The target is a DUF6314 domain-containing protein from Actinomycetes.

Target sequence: MCSVPDAVAYLVGRWSIDRTVIDELSGARGSFIGTAEFRRVGDELLEEESGEFEWGGVTNPASRSHRLVPRADGTADVLFADGRPFHDLDLRTGRWSTRHPCAADFYDGEFTVVSPDEWHLRWRVSGPAKTQLLTSVYRRIPPAGRPPIPAP

Starting minibinder, 90 residues: MDEDIASEAIYIVSEVMKDFGGLNFNSRDDLKKFMKALKPYLVDFKEKHGREEFEEFVKIAARLISIFFPDHSDDIDEFFKEVKEEVKER

Predicted structure:
Amino acid sequence: MCSVPDAVAYLVGRWSIDRTVIDELSGARGSFIGTAEFRRVGDELLEEESGEFEWGGVTNPASRSHRLVPRADGTADVLFADGRPFHDLDLRTGRWSTRHPCAADFYDGEFTVVSPDEWHLRWRVSGPAKTQLLTSVYRRIPPAGRPPIPAP
Amino acid sequence: MDEDIASEAIYIVSEVMKDFGGLNFNSRDDLKKFMKALKPYLVDFKEKHGREEFEEFVKIAARLISIFFPDHSDDIDEFFKEVKEEVKER
Repeated sequence: MCSVPDAVAYLVGRWSIDRTVIDELSGARGSFIGTAEFRRVGDELLEEESGEFEWGGVTNPASRSHRLVPRADGTADVLFADGRPFHDLDLRTGRWSTRHPCAADFYDGEFTVVSPDEWHLRWRVSGPAKTQLLTSVYRRIPPAGRPPIPAP
Repeated sequence: MDEDIASEAIYIVSEVMKDFGGLNFNSRDDLKKFMKALKPYLVDFKEKHGREEFEEFVKIAARLISIFFPDHSDDIDEFFKEVKEEVKER
């Protein structure tokens, strides 16, 4: 586990995403390969994910976004893009479990900070008509564009 | 193919997604636009397939869409309910 005193400071920047989606009722699988960018916008952090989603042999571009509102203690509230509450986020111990209820469904999230440059997220979706598992690995992408400057 | 309805649902949803490249699936307004764009494909599917195939298609499509629109299960279910009633009257 890697302790993260300030979730917003840890997340800012760019990350690669490797996500697997499983519909546990049928066993069908999908995948998402892309990037997340967490940018500071005013007092918040805007996350934008973009990439390619594959399911059943068909691949399409896909995107989504969230807003993160930092708290003074280094935690954050995560909102959907339209401002509705999604979940809380506390990475100070390097792990976090959270739940988002939606109608008769529950979205149970588990965050694991592996290193300064890698974190994992698992969502288990359960409800009367669904049981699904989303597993994501986020790996930091170094800042682009500069070759290392040789020492003198 | 045993391919079946799941493959058709994935294909049809994917065709609609191509028209919305860059669509924010977490947005309720974008979900509404997506669902409206999906409607003609649902009508066409129902006209070409039987009632049981259509019902199965709807179940699978709703599950797929809910992966990307997690806080919108009620809206997704209501939209499909409305489409089923509309198509039944045809």

None of these binders has been made or tested; their structures and binding effects are all predictions.

Q: Is the binder mutation R28K bad news for binding?

A: No, it is predicted to be neither good nor bad. Binder Arg28, in helix 2, only grazes target Asp82, and lysine keeps the charge without making a lasting contact. The starting design remains the reference, the best design so far, on which each variant is built.

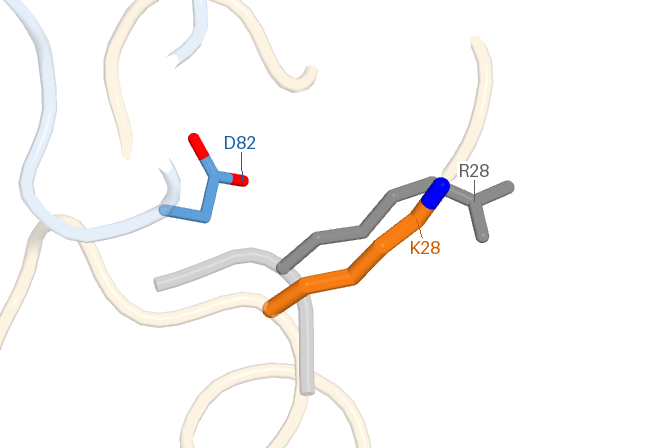
R28K beside target Asp82, with the old side chain gray, the new one orange and the target blue. Dashes in these pictures mark polar contacts in a single prediction; the text counts only contacts that most of the models share.

Q: Should S14Y with S66Q go forward for affinity maturation?

A: No; the pair is predicted to undermine binding severely. In the reference, binder Ser14 in helix 1 rests on target Val58 and hydrogen-bonds to target Asn60, while binder Ser66 in helix 3 bonds to target Lys130. The variant cannot be placed reliably, so crowding by the larger side chains is only a guess.

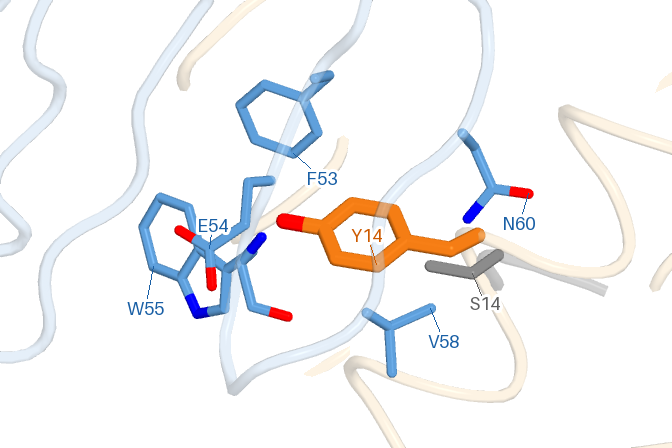
S14Y, overlaid on the reference pose, near target Trp55, Val58 and Asn60.

Q: Should I prioritize N24F when choosing binders to make?

A: There is no particular reason to; predicted binding is about unchanged. Binder loop residue Asn24 brushes target Ser63, whereas phenylalanine lies against target Ala62 and Ser63 and bonds to the latter through its backbone. Binder Leu23 loses its own bond to that serine, perhaps cancelling the gain.

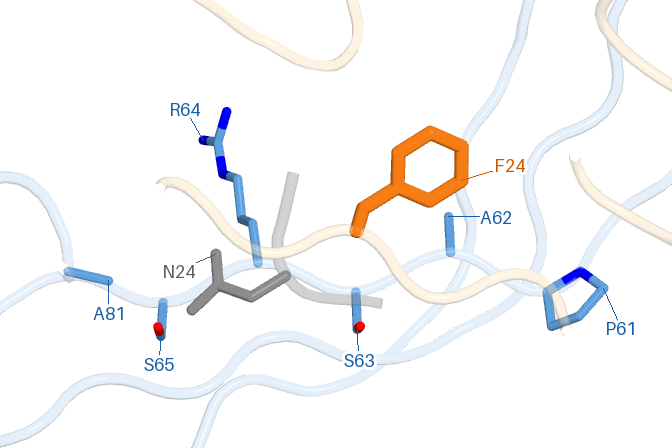
N24F beside the target stretch from Pro61 to Ser65.

Q: Is S14Y alone likely to harm binding?

A: Yes, it is predicted to be harmful. Again no reliable pose emerges, but tyrosine may be too bulky for the serine's place beside target Val58 and Asn60. The loss is smaller than with S66Q included, suggesting that the glutamine adds harm in that pair.

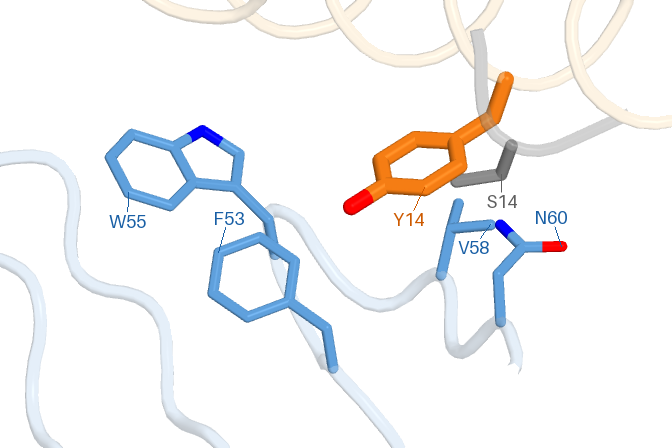
S14Y with target Phe53, Trp55, Val58 and Asn60.

Q: May I ask whether M17D with L23M is bad news for binding?

A: It is neither good nor bad in the prediction. Binder Asp17 in helix 1 leans on target Asn60, as methionine does. Binder Met23 and Phe25 pair their backbones with that of target Ser63, a kind of hydrogen bond that needs no particular side chain.

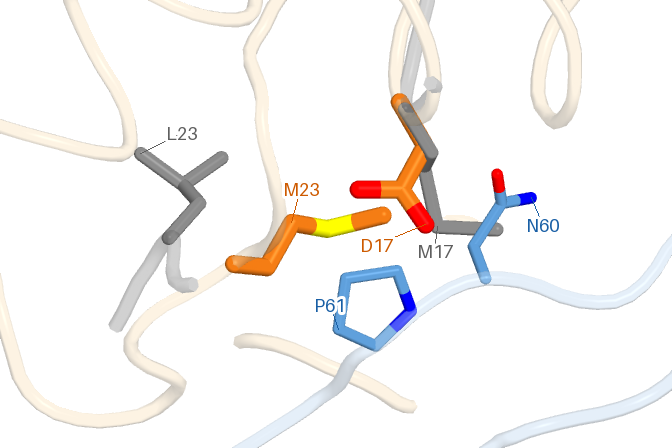
L23M and M17D near target Asn60 and Pro61, with the old binder overlaid on the new pose.

Q: Do F68Y and D71Y together belong in an affinity-maturation round?

A: They are optional; modelled binding seems unaffected. Binder Tyr68 in helix 3 keeps the contact with target Phe53. In the following loop, binder Tyr71 trades aspartate's salt bridge to target Arg84 and hydrogen bond to His100 for packing among target Phe80, Phe86 and Tyr107. Aromatic contact may offset the lost polar bonds.

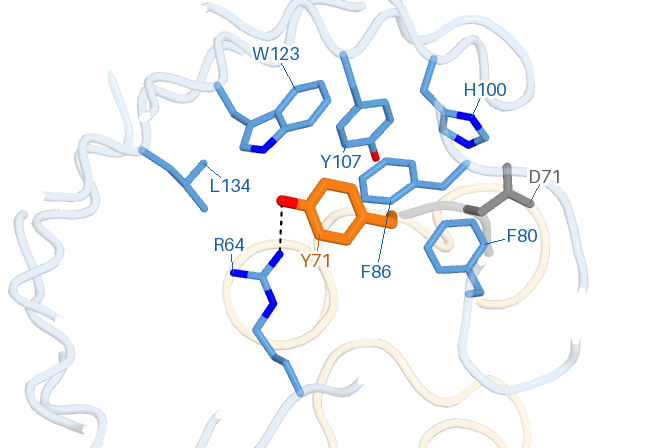
D71Y among target residues including Phe80, Phe86, His100 and Tyr107.

Q: Does K18H with N24I deserve priority?

A: Not especially; computed binding stays about level. Before and after, binder position 18 in helix 1 only skims target Asn60, and binder position 24 only skims target Ser63. Neither side chain seems engaged enough to matter.

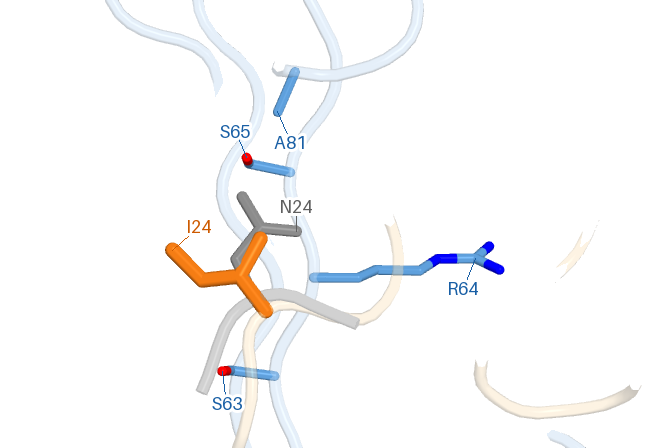
N24I near target Ser63, Arg64, Ser65 and Ala81.

Q: Is Y11N with L64I likely to be harmful?

A: No, it is expected to be neutral. Binder Tyr11 in helix 1 has no stable target contact, and asparagine just reaches target Gly56. In helix 3, binder Ile64 sits against target Trp55 as leucine does, so either hydrophobic shape appears to serve.

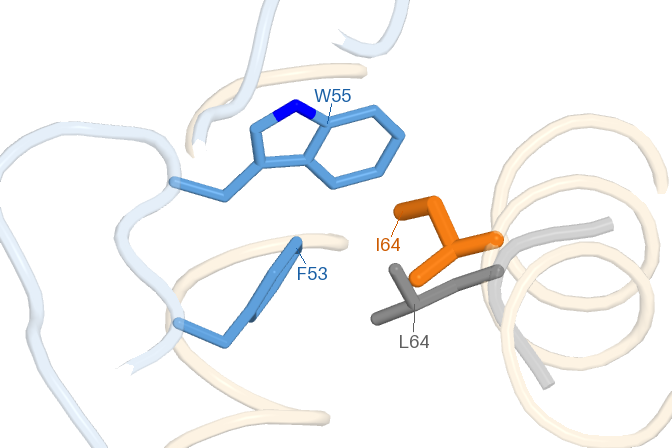
L64I beside target Phe53 and Trp55.

Q: Would K39F with F68L be bad news for binding?

A: No, it is predicted to be good news, and this variant becomes the reference. Binder Leu68 touches target Trp55 as well as Phe53, the phenylalanine's partner, while binder position 39 in helix 2 makes no lasting contact either way. Leucine may fit these aromatic rings better, but an indirect effect of binder Phe39 cannot be excluded.

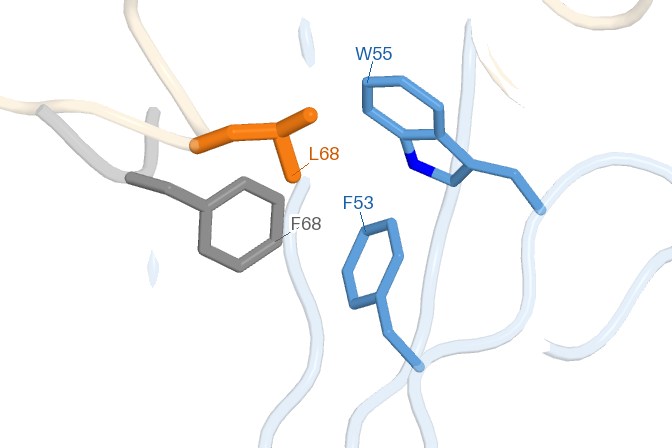
F68L beside target Phe53 and Trp55.

Q: Should S73Y go into an affinity-maturation round?

A: No; it is predicted to weaken binding. Binder Ser73 in helix 4 hydrogen-bonds to target Asp105 and Lys130, and tyrosine gives up both to lie against target Cys102. Binder Asp71 also loses its bonds to target Arg84 and His100. A small hydroxyl side chain probably suits this charged spot better than a large ring.

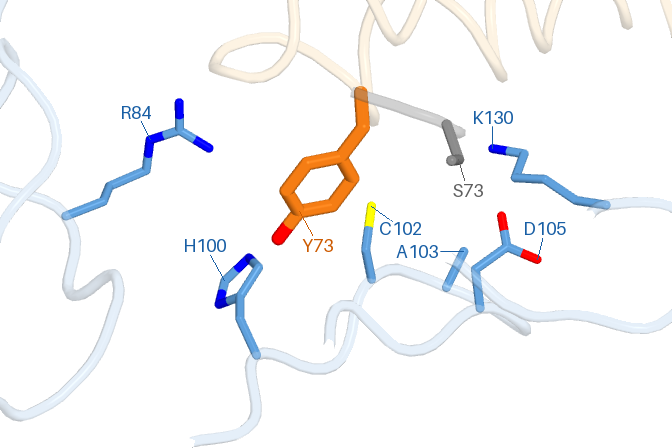
S73Y with target residues including Cys102, Asp105 and Lys130.

Q: Should I put N26S high on the list to make?

A: Yes; predicted binding rises, and N26S joins the reference. In the binder loop, serine keeps asparagine's hydrogen bond to the backbone of target Ser65 but drops its packing on target Arg64. Binder Pro70 loses contact with target Tyr107, and binder Asp71 its bonds to target Arg84 and His100. These contacts do not explain the gain, though they suggest the aspartate's bonds are dispensable.

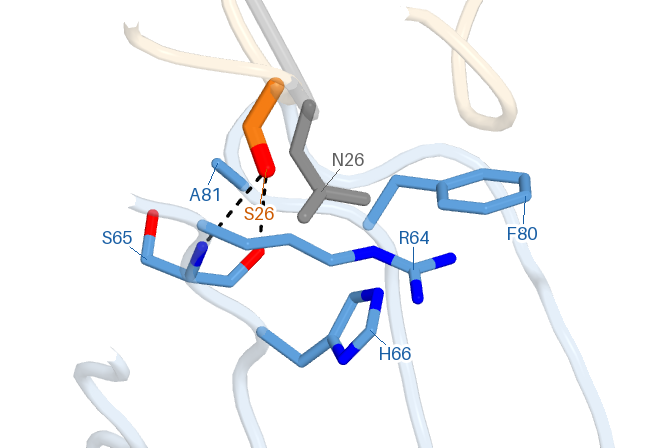
N26S near target Arg64, Ser65 and His66.

Q: Is S14Y combined with L23T likely to hurt binding?

A: Yes, the predicted harm is large. Binder Tyr14 adds contact with target Trp55 to the serine's contact with Val58. However, binder Thr23 loses leucine's backbone pairing with target Pro61 and Ser63. A loosened loop may be responsible, but tyrosine alone is harmful in the starting design, so the blame cannot be divided.

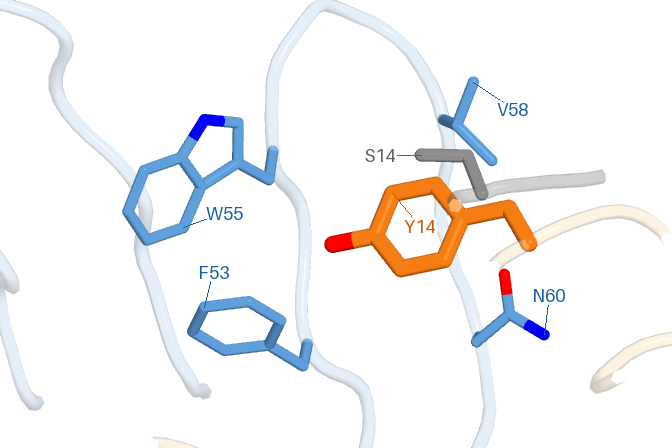
S14Y among target Phe53, Trp55, Val58 and Asn60.

Q: Is the pairing of S14G and M17F bad news?

A: No, the prediction is good news, and both mutations enter the reference. Binder Gly14 gives up the contact with target Val58. Binder Phe17 covers target Phe53, Trp55, Val58 and Asn60, where methionine reaches only Phe53 and Asn60. The backbones of binder Phe17 and Gly21 also gain bonds to target Asn60. Glycine may make room for the ring on this largely hydrophobic patch, although neither mutation is tried alone.

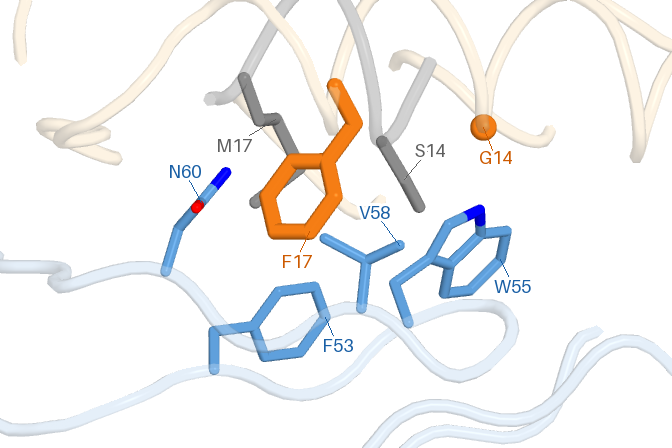
M17F and S14G with target Phe53, Trp55, Val58 and Asn60.

Q: Should I10G with K18R be included in affinity maturation?

A: That is optional; predicted binding hardly moves. In helix 1, binder Gly10 loses isoleucine's contact with target Ala28, while binder Arg18 rests on target Val58 as lysine does. The isoleucine contact seems to matter little in this reference.

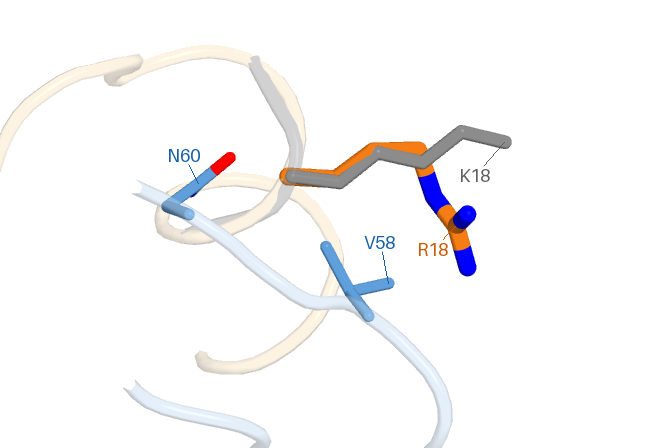
K18R beside target Val58 and Asn60.

Q: Is A6E worth prioritizing?

A: Yes; computed binding improves, and A6E is carried into the reference. Binder Ala6 in helix 1 has no persistent contact, whereas the longer glutamate reaches target Ser26 in a loop. Binder Ser66 gains a hydrogen bond to target Lys130, while binder Arg63 loses one to target Ala129. That exchange also occurs in the neutral I10G and K18R variant, so the added reach is the likelier explanation.

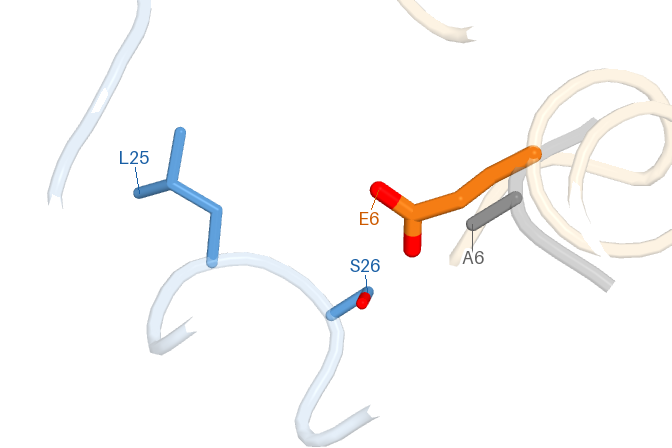
A6E beside target Leu25 and Ser26.

Q: Are S66Y and I67N together likely to be harmful?

A: Yes, predicted binding falls sharply. Binder Tyr66 replaces serine's hydrogen bonds to target Lys130 and Gln132 with packing on target Cys102 and Tyr107. Binder Asn67 bonds to target Gln132 but loses isoleucine's contacts with target Val21, Asp23 and Trp55. The binder shifts, and its Phe17, Gly21 and Phe25 lose contacts too. Placing a polar group against a hydrophobic patch is plausibly costly, though either mutation could contribute.

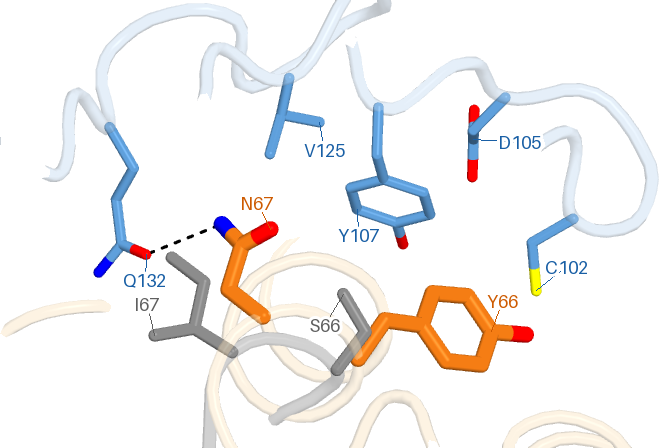
I67N and S66Y near target Cys102, Tyr107 and Gln132, with the old binder overlaid on the new pose.

Q: Which design is best overall?

A: The one carrying A6E, S14G, M17F, N26S, K39F and F68L. It is predicted to bind far better than the start, with a confidently modelled interface.

Final sequence: MDEDIESEAIYIVGEVFKDFGGLNFSSRDDLKKFMKALFPYLVDFKEKHGREEFEEFVKIAARLISILFPDHSDDIDEFFKEVKEEVKER

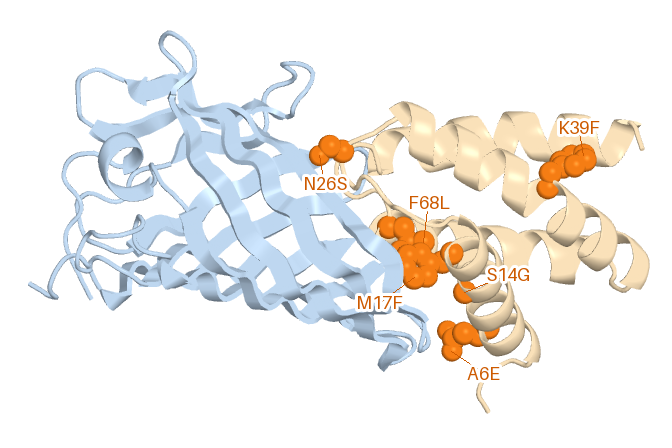
The final complex, with the target pale blue, the binder pale orange and side chains that differ from the start as orange spheres.

Q: What does this target want from a binder?

A: The predictions favor hydrophobic cover for target Phe53 and Trp55, supplied by binder Phe17, Leu64, Ile67 and Leu68. The aromatic ring at binder position 17 is favored together with glycine at 14, and glutamate at 6 extends the interface to target Ser26.

They also favor a binder loop that pairs with the target's strand. Binder Leu23 and Phe25 bond backbone to backbone with target Ser63, the phenylalanine ring reaches target Phe32 and Phe53, and the small, polar binder Ser26 bonds to target Ser65. Polar partners complete the site: binder Arg63 forms a salt bridge with target Asp23, binder Ser66 bonds to target Lys130 and Gln132, and in the final model binder Asp71 and Ser73 engage target Arg64 and Tyr107, respectively.

On the binder, the predictions argue against tyrosine at 14 or 73, and against the combinations that enlarge Ser66, make Ile67 polar or break the backbone pairing at 23. Extra packing alone is a poor guide, since it appears in neutral and harmful variants as well.